Minibinder replacements against an alphaproteobacterial lactate utilization protein

This site on the lactate utilization protein from Alphaproteobacteria poses a mixed chemical problem. A strand offers backbone groups that need hydrogen-bond partners, while nearby helices present large nonpolar side chains among charged ones. All structures here are predicted, and every statement about binding comes from evaluating their interfaces by computation rather than measurement.

Target sequence: MSGRDAIFRRLRTSLEVGDDDSARRQAVRTRLTDAPKGLIPKRGQLPLDERVALFCKMAEAVQSTVQRVPDASAVPHAVAELLRTRNLPSSVRMGADPLLRAMPWADVSTLQVLEGRSHGDDIATVSHAIGGIAETGTLVLHSGVDNPTTLNFLPEIHIIVIRITDIAGDMECIWEGLRKQFSKGGMPRVVNMITGPSRSADIEQKLILGAHGPRSLHVIITEN

Starting binder, 88 residues: DDDFFDEAFDLAKAIYKSLMENGFPFSSMQMIFDDDDDDDDYARFTATDPDGRNSFVLEFDDDDDDDDDDRVVLITVGEDGSVYIERV

Predicted complex (target, then binder):
Amino acid sequence: MSGRDAIFRRLRTSLEVGDDDSARRQAVRTRLTDAPKGLIPKRGQLPLDERVALFCKMAEAVQSTVQRVPDASAVPHAVAELLRTRNLPSSVRMGADPLLRAMPWADVSTLQVLEGRSHGDDIATVSHAIGGIAETGTLVLHSGVDNPTTLNFLPEIHIIVIRITDIAGDMECIWEGLRKQFSKGGMPRVVNMITGPSRSADIEQKLILGAHGPRSLHVIITEN
Amino acid sequence: DDDFFDEAFDLAKAIYKSLMENGFPFSSMQMIFDDDDDDDDYARFTATDPDGRNSFVLEFDDDDDDDDDDRVVLITVGEDGSVYIERV
């Protein structure tokens, strides 16, 4: 028996809930052994405007907040206004991301911008997402000096900037893009897919993940 | 090694979709990849639901020099906080 088959058998067993839930168990078995096929267009094949509308709807359904701005130059003021409206300190931490660095942060003199990994004392962080998945409201980030992983998990509010053209319909589109981008240089060491904020800080994650996510997730979509 | 990452992703995707369809949404999923010249390929997928009550870890290790290290570790966290750790 292959390791893949063993994993799927254990997953099917773990997903069974109660002895009387036969309809759900049957649906799970159908999906795991032979998924239904259709000719209906997938959400990932929508025109850009519809794809973005779906992304916003799905992100809000999982408790993210979403804001669209005309271009990257509007991001610093949008960040400052978000912090002001939420009565949070006017300070953010970000990595060495070139897109973020090129923004006119100096135009917002009341906003302190720090660069580097977080050590847990930052309330707000800003990251740049390389992709979005419309059908789940998911942000895709890869880590490095440009976006240290701690920025994704340690703050109270995580602010994610994404270009509108980087919003894809499904996970397959994102994966294909990652494989093409990194095919000659290998895969990036860490890819994070974030679908909404964390609602609890009191979970036993030290054996599995090692950290909790932020309680607030705010997405800024740049139109240009 | 390209086949390794594509197979690992296909499995993680299938598990992710199955959990979502069974009412187990995720707040995050982390994928860790290691394409190191000194070691064989490695991939790790970690997902957590919004309440932090349920999560899983999927680990792939393609080590030609180790008899038992190319197996997958499955970690399941139940609604009551119980944790199951198994090597496949």
């Amino acid at each position: 028996m292959s390791g893949r088959d063993a994993i799927f058998r254990r997953l099917r067993t773990s997903l069974e809930v109660g002895d009387d839930d036969s309809a759900r168990r049957q649906a799970v078995r159908t999906r795991l052994t032979d998924a239904p096929k259709g000719l209906i267009p997938k959400r990932g094949q929508l025109p850009l405007d519809e794809r973005v509308a779906l992304f916003c709807k799905m992100a809000e359904a999982v408790q993210s907040t979403v804001q669209r701005v005309p271009d990257a130059s509007a991001v610093p003021h949008a960040v400052a206004e978000l912090l002001r409206t939420r009565n949070l300190p006017s300070s953010v931490r970000m990595g060495a991301d070139p897109l973020l660095r090129a923004m006119p942060w100096a135009d917002v003199s009341t906003l302190q911008v720090l660069e580097g990994r977080s050590h847990g004392d930052d309330i707000a962080t800003v990251s740049h997402a390389i992709g979005g998945i419309a059908e789940t409201g998911t942000l895709v980030l890869h880590s490095g000096v440009d976006n240290p992983t701690t920025l994704n998990f340690l703050p109270e509010i995580h602010i994610i900037v994404i270009r509108i053209t980087d919003i894809a319909g499904d996970m397959e589109c994102i994966w294909e893009g990652l494989r093409k981008q990194f095919s000659k240089g290998g895969m990036p060491r860490v890819v994070n897919m974030i679908t909404g904020p964390s609602r609890s800080a009191d979970i036993e994650q030290k054996l599995i993940l090692g950290a909790h996510g932020p309680r607030s997730l705010h997405v800024i979509i740049t139109e240009n | 090694d390209d086949d390794f990452f594509d197979e690992a992703f296909d499995l993680a995707k299938a598990i992710y979709k199955s959990l979502m369809e069974n009412g187990f949404p995720f707040s995050s999923m982390q994928m860790i990849f290691d394409d190191d010249d000194d070691d064989d390929d490695y991939a790790r997928f970690t997902a957590t639901d919004p309440d932090g009550r349920n999560s899983f870890v999927l680990e792939f290790d393609d080590d030609d020099d180790d008899d038992d290290d190319d197996r997958v570790v499955l970690i399941t966290v139940g609604e009551d906080g119980s944790v199951y750790i198994e090597r496949v």

At the start, the binder's first strand pairs with target Arg189, Val191, Met193 and Thr195. Its first helix lies against target Met171, Trp175 and Arg179, and also reaches target Phe8, Leu11 and Leu15. Each round modifies the parent sequence, meaning the best design so far. Residues belong to the binder unless marked as the target's.

Round 1, N22I/D35P/A47E/R87E, is predicted to bind worse and is dropped. Of these positions, only Asn22 in the first helix had a steady partner, target Leu15. The variant cannot be placed reliably, so no single replacement can be blamed.

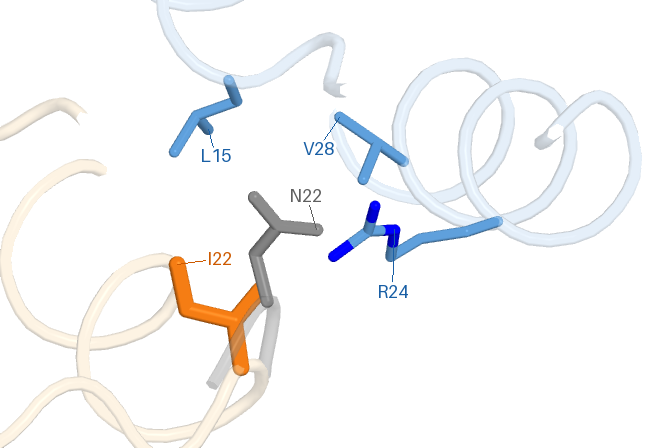
N22I laid onto the earlier pose near target Leu15, Arg24 and Val28, with the old side chain gray, the new one orange and target residues blue. Dashes in these pictures mark polar contacts in a single prediction; only those that persist from model to model count as bonds in the text.

Round 2 makes N22V, and the modelled interaction gets stronger, giving a new parent sequence. The binder shifts, and Val22 rests against target Arg31 instead of Leu15. A small nonpolar group may suit the arginine's hydrocarbon stem. Isoleucine is similar, but its effect in round 1 was mixed with three other changes.

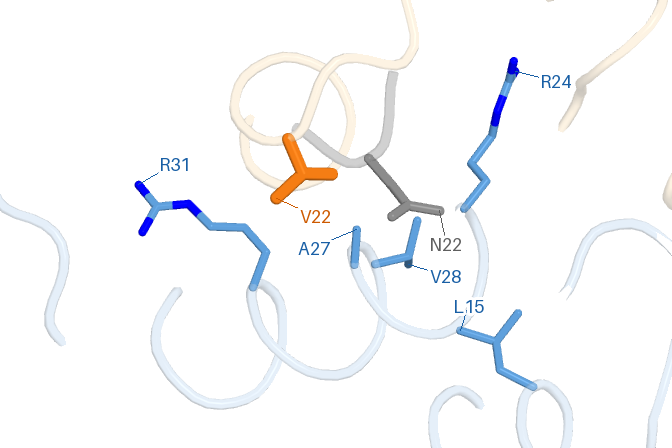
N22V with target Leu15, Val28 and Arg31.

With E21L/F33H/N54Y/L74I in round 3, predicted binding is far worse, and the set is discarded. Phe33 in the first strand had nestled against target Trp175, Met187 and Val191, and Leu74 against target Leu11. Polar histidine plausibly fits the Phe33 patch poorly, but four changes and no trustworthy pose leave that uncertain.

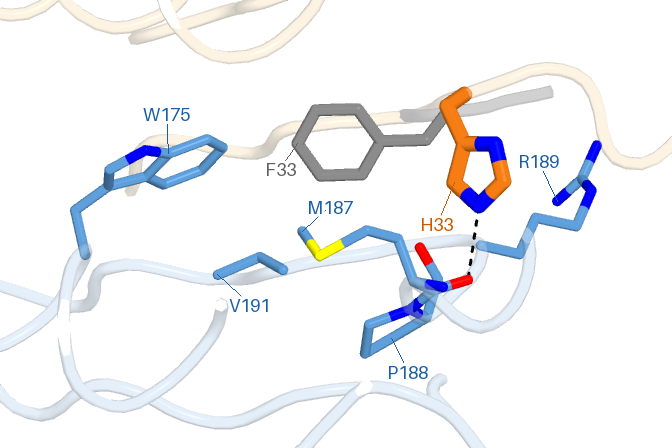
F33H with target Trp175, Met187 and Val191.

Round 4 tries S18A/N54E, and the modelled interaction weakens, so the parent sequence stays. Neither original residue had a steady partner. Ala18 in the first helix only grazes target Leu11, and Glu54 in the third strand finds nothing. These contacts do not explain the loss.

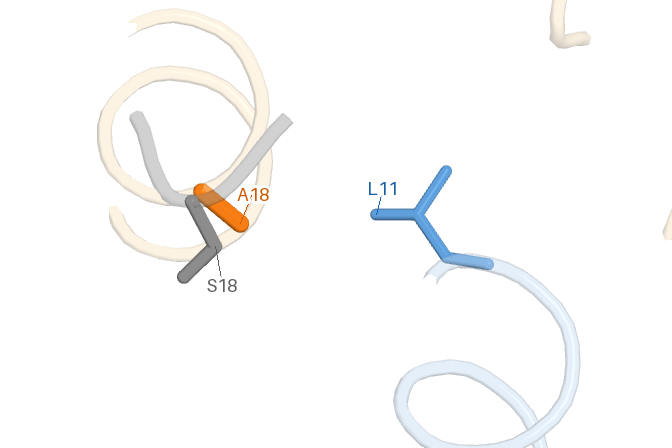
S18A near target Leu11, with the old binder laid onto the new pose.

In round 5, F9K/T48V is predicted to bind far worse and is rejected. Phe9 in the first helix had covered target Met171 and Trp175, whereas Thr48 made no lasting contact. No reliable pose emerges, but a charge on that nonpolar surface is the likelier cause.

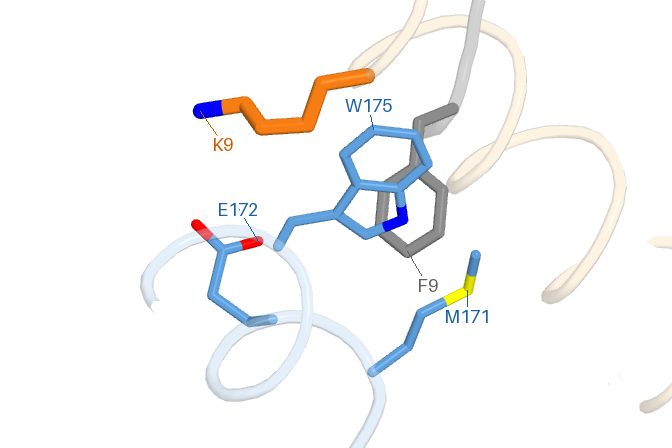
F9K with target Met171, Glu172 and Trp175.

Round 6 introduces R44N, which weakens the modelled interaction and is not kept. Neither side chain at this second-strand position steadily touches the target. The effect may be indirect: as the binder moves, Lys13 leaves target Met171 and Gln30 loses its hydrogen bond to target Asn192.

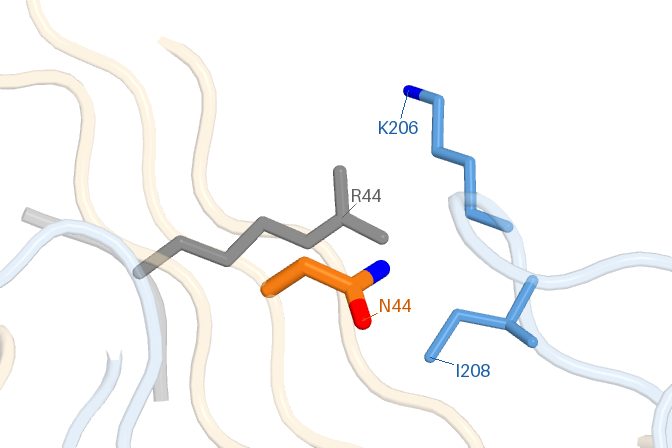
R44N with target Lys206 and Ile208.

Round 7 combines D6E/F26Y/D70E/E86Y, and predicted binding is worse, leaving the parent sequence unchanged. In the first helix, the longer Glu6 keeps Asp6's salt bridge to target Arg179 but loses its hydrogen bond to target Trp175. Tyr26 and Tyr86 settle against target Thr195 and Ile7, respectively. Those gains apparently fail to offset the losses, which again include the bond from Gln30 to target Asn192.

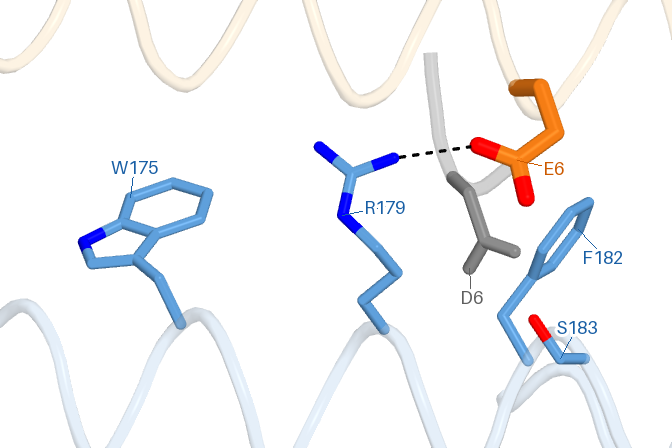
D6E with target Trp175 and Arg179.

For round 8, E21D/M29F, the modelled interaction gets stronger, and both replacements carry forward. Met29 in the first strand had touched target Met171. Phe29 keeps the backbone hydrogen bond to target Met193 and lays its ring against that residue, a favorable type of pairing for methionine. Asp21 only brushes target Arg25 and Leu32. In the shifted pose, Phe9 reaches target Leu178 and Arg179, and Asp10 forms a salt bridge with that arginine. Phe29 looks the likelier contributor, though this round does not isolate it.

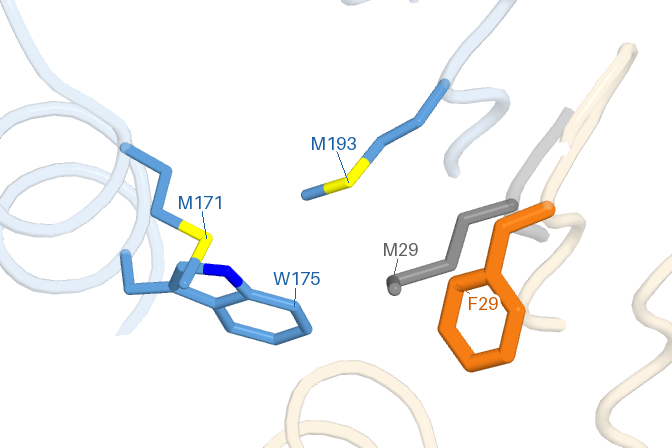
M29F with target Met171, Trp175 and Met193.

Round 9 makes F29I alone, which is predicted to bind worse, so Phe29 stays. The backbone hydrogen bond survives, but side-chain contact with target Met193 disappears, and Tyr16 comes away from target Trp175. Being nonpolar seems insufficient here, perhaps because branched isoleucine lacks the ring's reach.

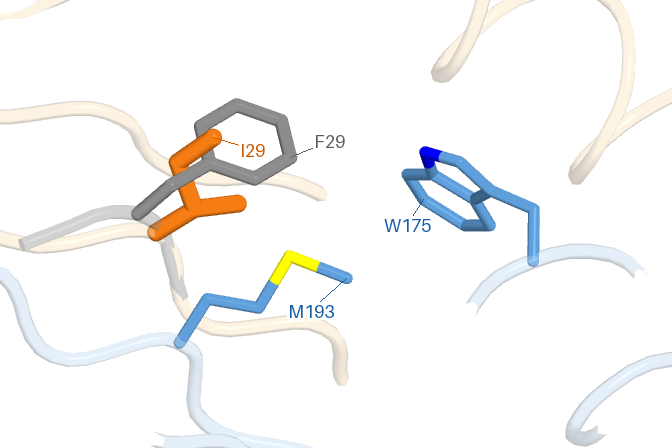
F29I with target Trp175 and Met193.

With F9L/F29I/T48R/V83I in round 10, the modelled interaction is weaker, and none of the set is retained. Leu9 touches the same target residues as Phe9, namely Trp175, Leu178, Arg179 and Phe182, while Arg48 and Ile83 have no steady partners. Ile29 again loses packing against target Met193, which, given round 9, could account for the decline.

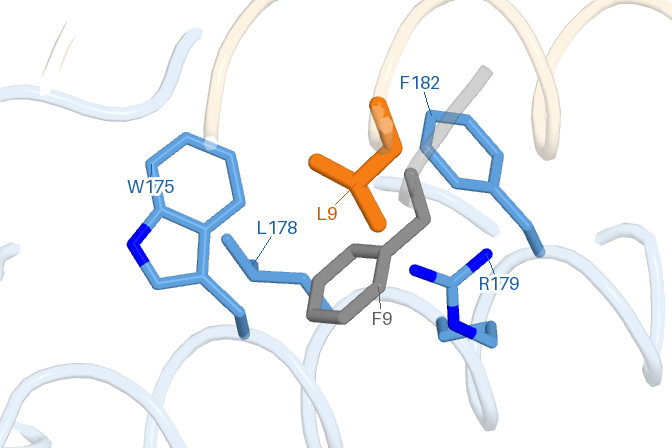
F9L near target Trp175, Leu178, Arg179 and Phe182, with the old binder laid onto the new pose.

Round 11, K13R/R44K, is predicted to bind better and becomes the parent sequence. Arg13 in the first helix stays against target Trp175 but lacks Lys13's salt bridge to target Glu172 in this pose. Lys44 gives up the contact that Arg44 had by now made with target Leu207. Elsewhere, Ala12 gains target Trp175, Ile75 gains target Ile208 and Val77 gains target Glu204, although Phe29's ring slips off target Met193. Arginine's flat charged group may suit the tryptophan ring, or the benefit may come from the overall repositioning.

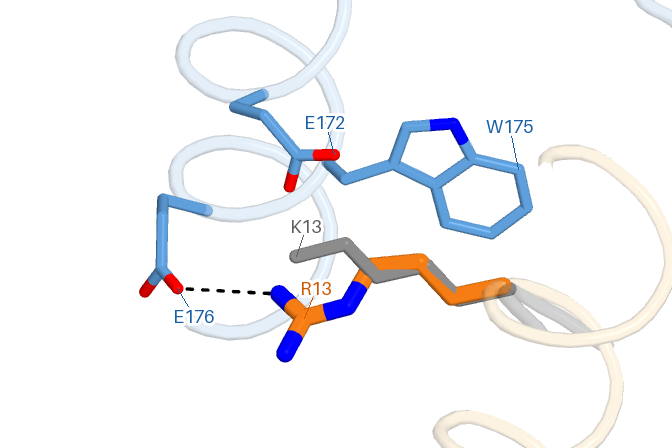
K13R near target Glu172, Trp175 and Glu176, with the old binder laid onto the new pose.

Round 12 brings F9L/S28L/S55Q/D70L, and the modelled interaction strengthens, so all four are kept. Ser28 in the first strand had only skimmed target Met193, whereas Leu28 lies against target Phe153 and Asn192, and neighboring Phe29 regains its packing. Leu9 holds target Trp175, Leu178 and Arg179 but releases target Phe182. Gln55 and Leu70 make little or no contact. Added nonpolar contact at position 28 is a plausible explanation. Having appeared in both a losing and a winning set, Leu9 may simply be tolerated.

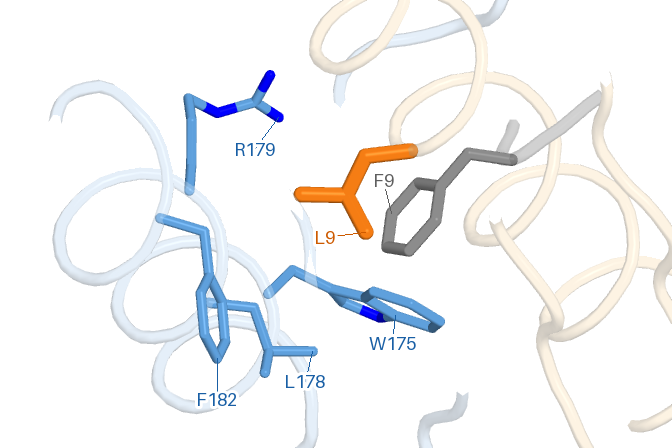
F9L with target Trp175, Leu178, Arg179 and Phe182.

In round 13, A14E leaves predicted binding about the same and is not adopted. Ala14 in the first helix had no steady partner in the parent sequence, and Glu14 forms a salt bridge with target Arg4. The cost of drawing charges out of water may cancel their attraction.

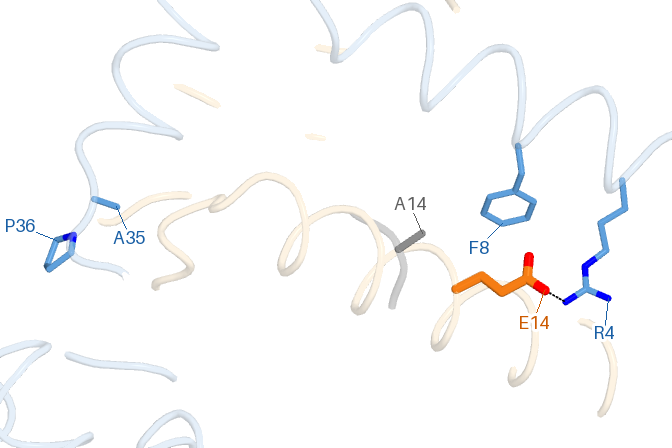
A14E with target Arg4 and Phe8.

Round 14 tries I15L, which is predicted to bind better and carries forward. Ile15 in the first helix made no lasting contact, while Leu15 lightly touches target Phe8 and Leu11, and Leu19 lets go of the latter. Such modest changes explain little, though leucine's greater preference for helices may help.

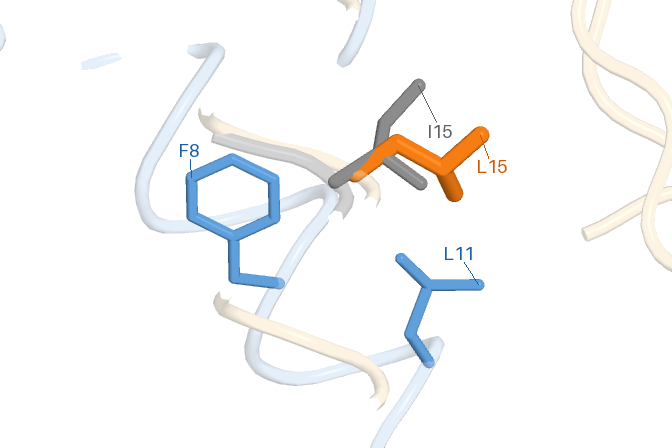
I15L with target Phe8 and Leu11.

With F29G in round 15, the modelled interaction gets far weaker, and the parent sequence stands. Glycine keeps the backbone bond to target Met193 but has no side chain to cover it, and both Leu28 and Gln30 lose their hold on target Asn192. Removing the ring probably leaves a gap and loosens the strand, consistent with the smaller penalty for isoleucine.

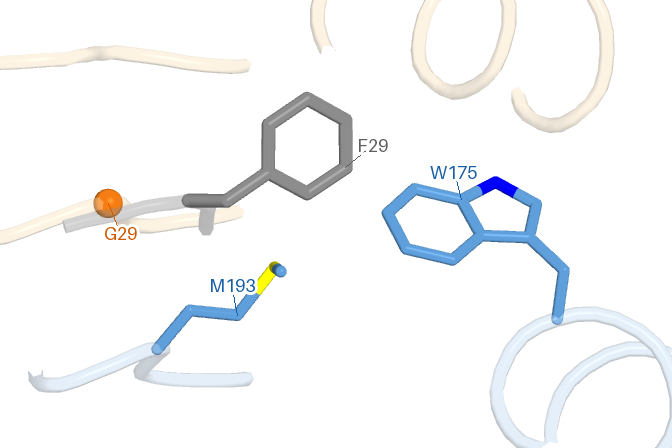
F29G with target Trp175 and Met193.

Round 16, I32V/V77T, leaves the modelled interaction essentially unchanged and is set aside. Val32 in the first strand sits more closely against target Val190 than Ile32 did, and Thr77 in the fourth gains target Lys206. These additions bring no evident benefit.

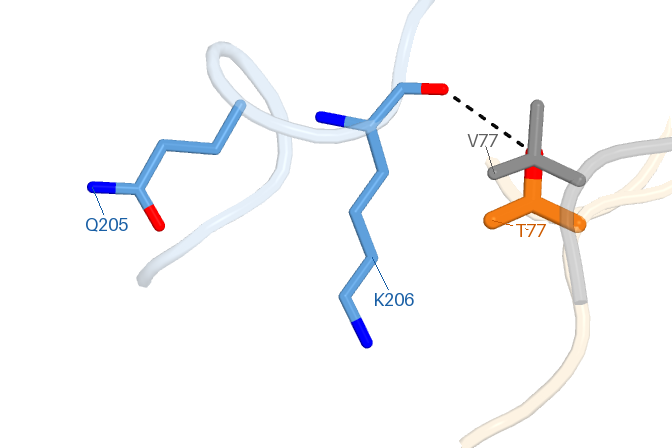
V77T with target Gln205 and Lys206.

The best design is the one from round 14. It carries F9L/K13R/I15L/E21D/N22V/S28L/M29F/R44K/S55Q/D70L and is predicted to bind far better than the start, with a confidently modelled interface.

Final sequence: DDDFFDEALDLARALYKSLMDVGFPFSLFQMIFDDDDDDDDYAKFTATDPDGRNQFVLEFDDDDDDDDDLRVVLITVGEDGSVYIERV

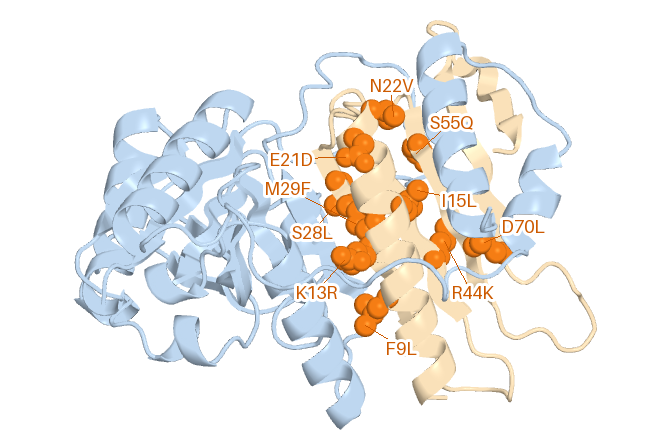
The whole final complex, with the target pale blue, the binder pale orange and side chains that differ from the start as orange spheres.

The predictions favor a binder strand whose positions 27, 29, 31 and 33 pair with the target's backbone, reinforced by substantial side chains. Phenylalanine at 29, against target Met193, has the clearest support. In the final model, Leu28 covers target Phe153, Gln30 hydrogen bonds to target Asn192, and Met31 and Phe33 meet the nonpolar surface spanning target Trp175 and Met187.

Along the first helix, they favor a nonpolar residue at 9, leucine at 15 and valine at 22. The final model also pairs Asp6 and Asp10 with target Arg179 and sets Arg13 against target Trp175, with the salt bridge to target Glu172 restored, although these charges were never tested singly. The replacements to avoid are glycine or isoleucine at 29 and asparagine at 44, and probably lysine at 9 and histidine at 33, both tried only in combinations. An extra salt bridge or contact does not by itself ensure better predicted binding.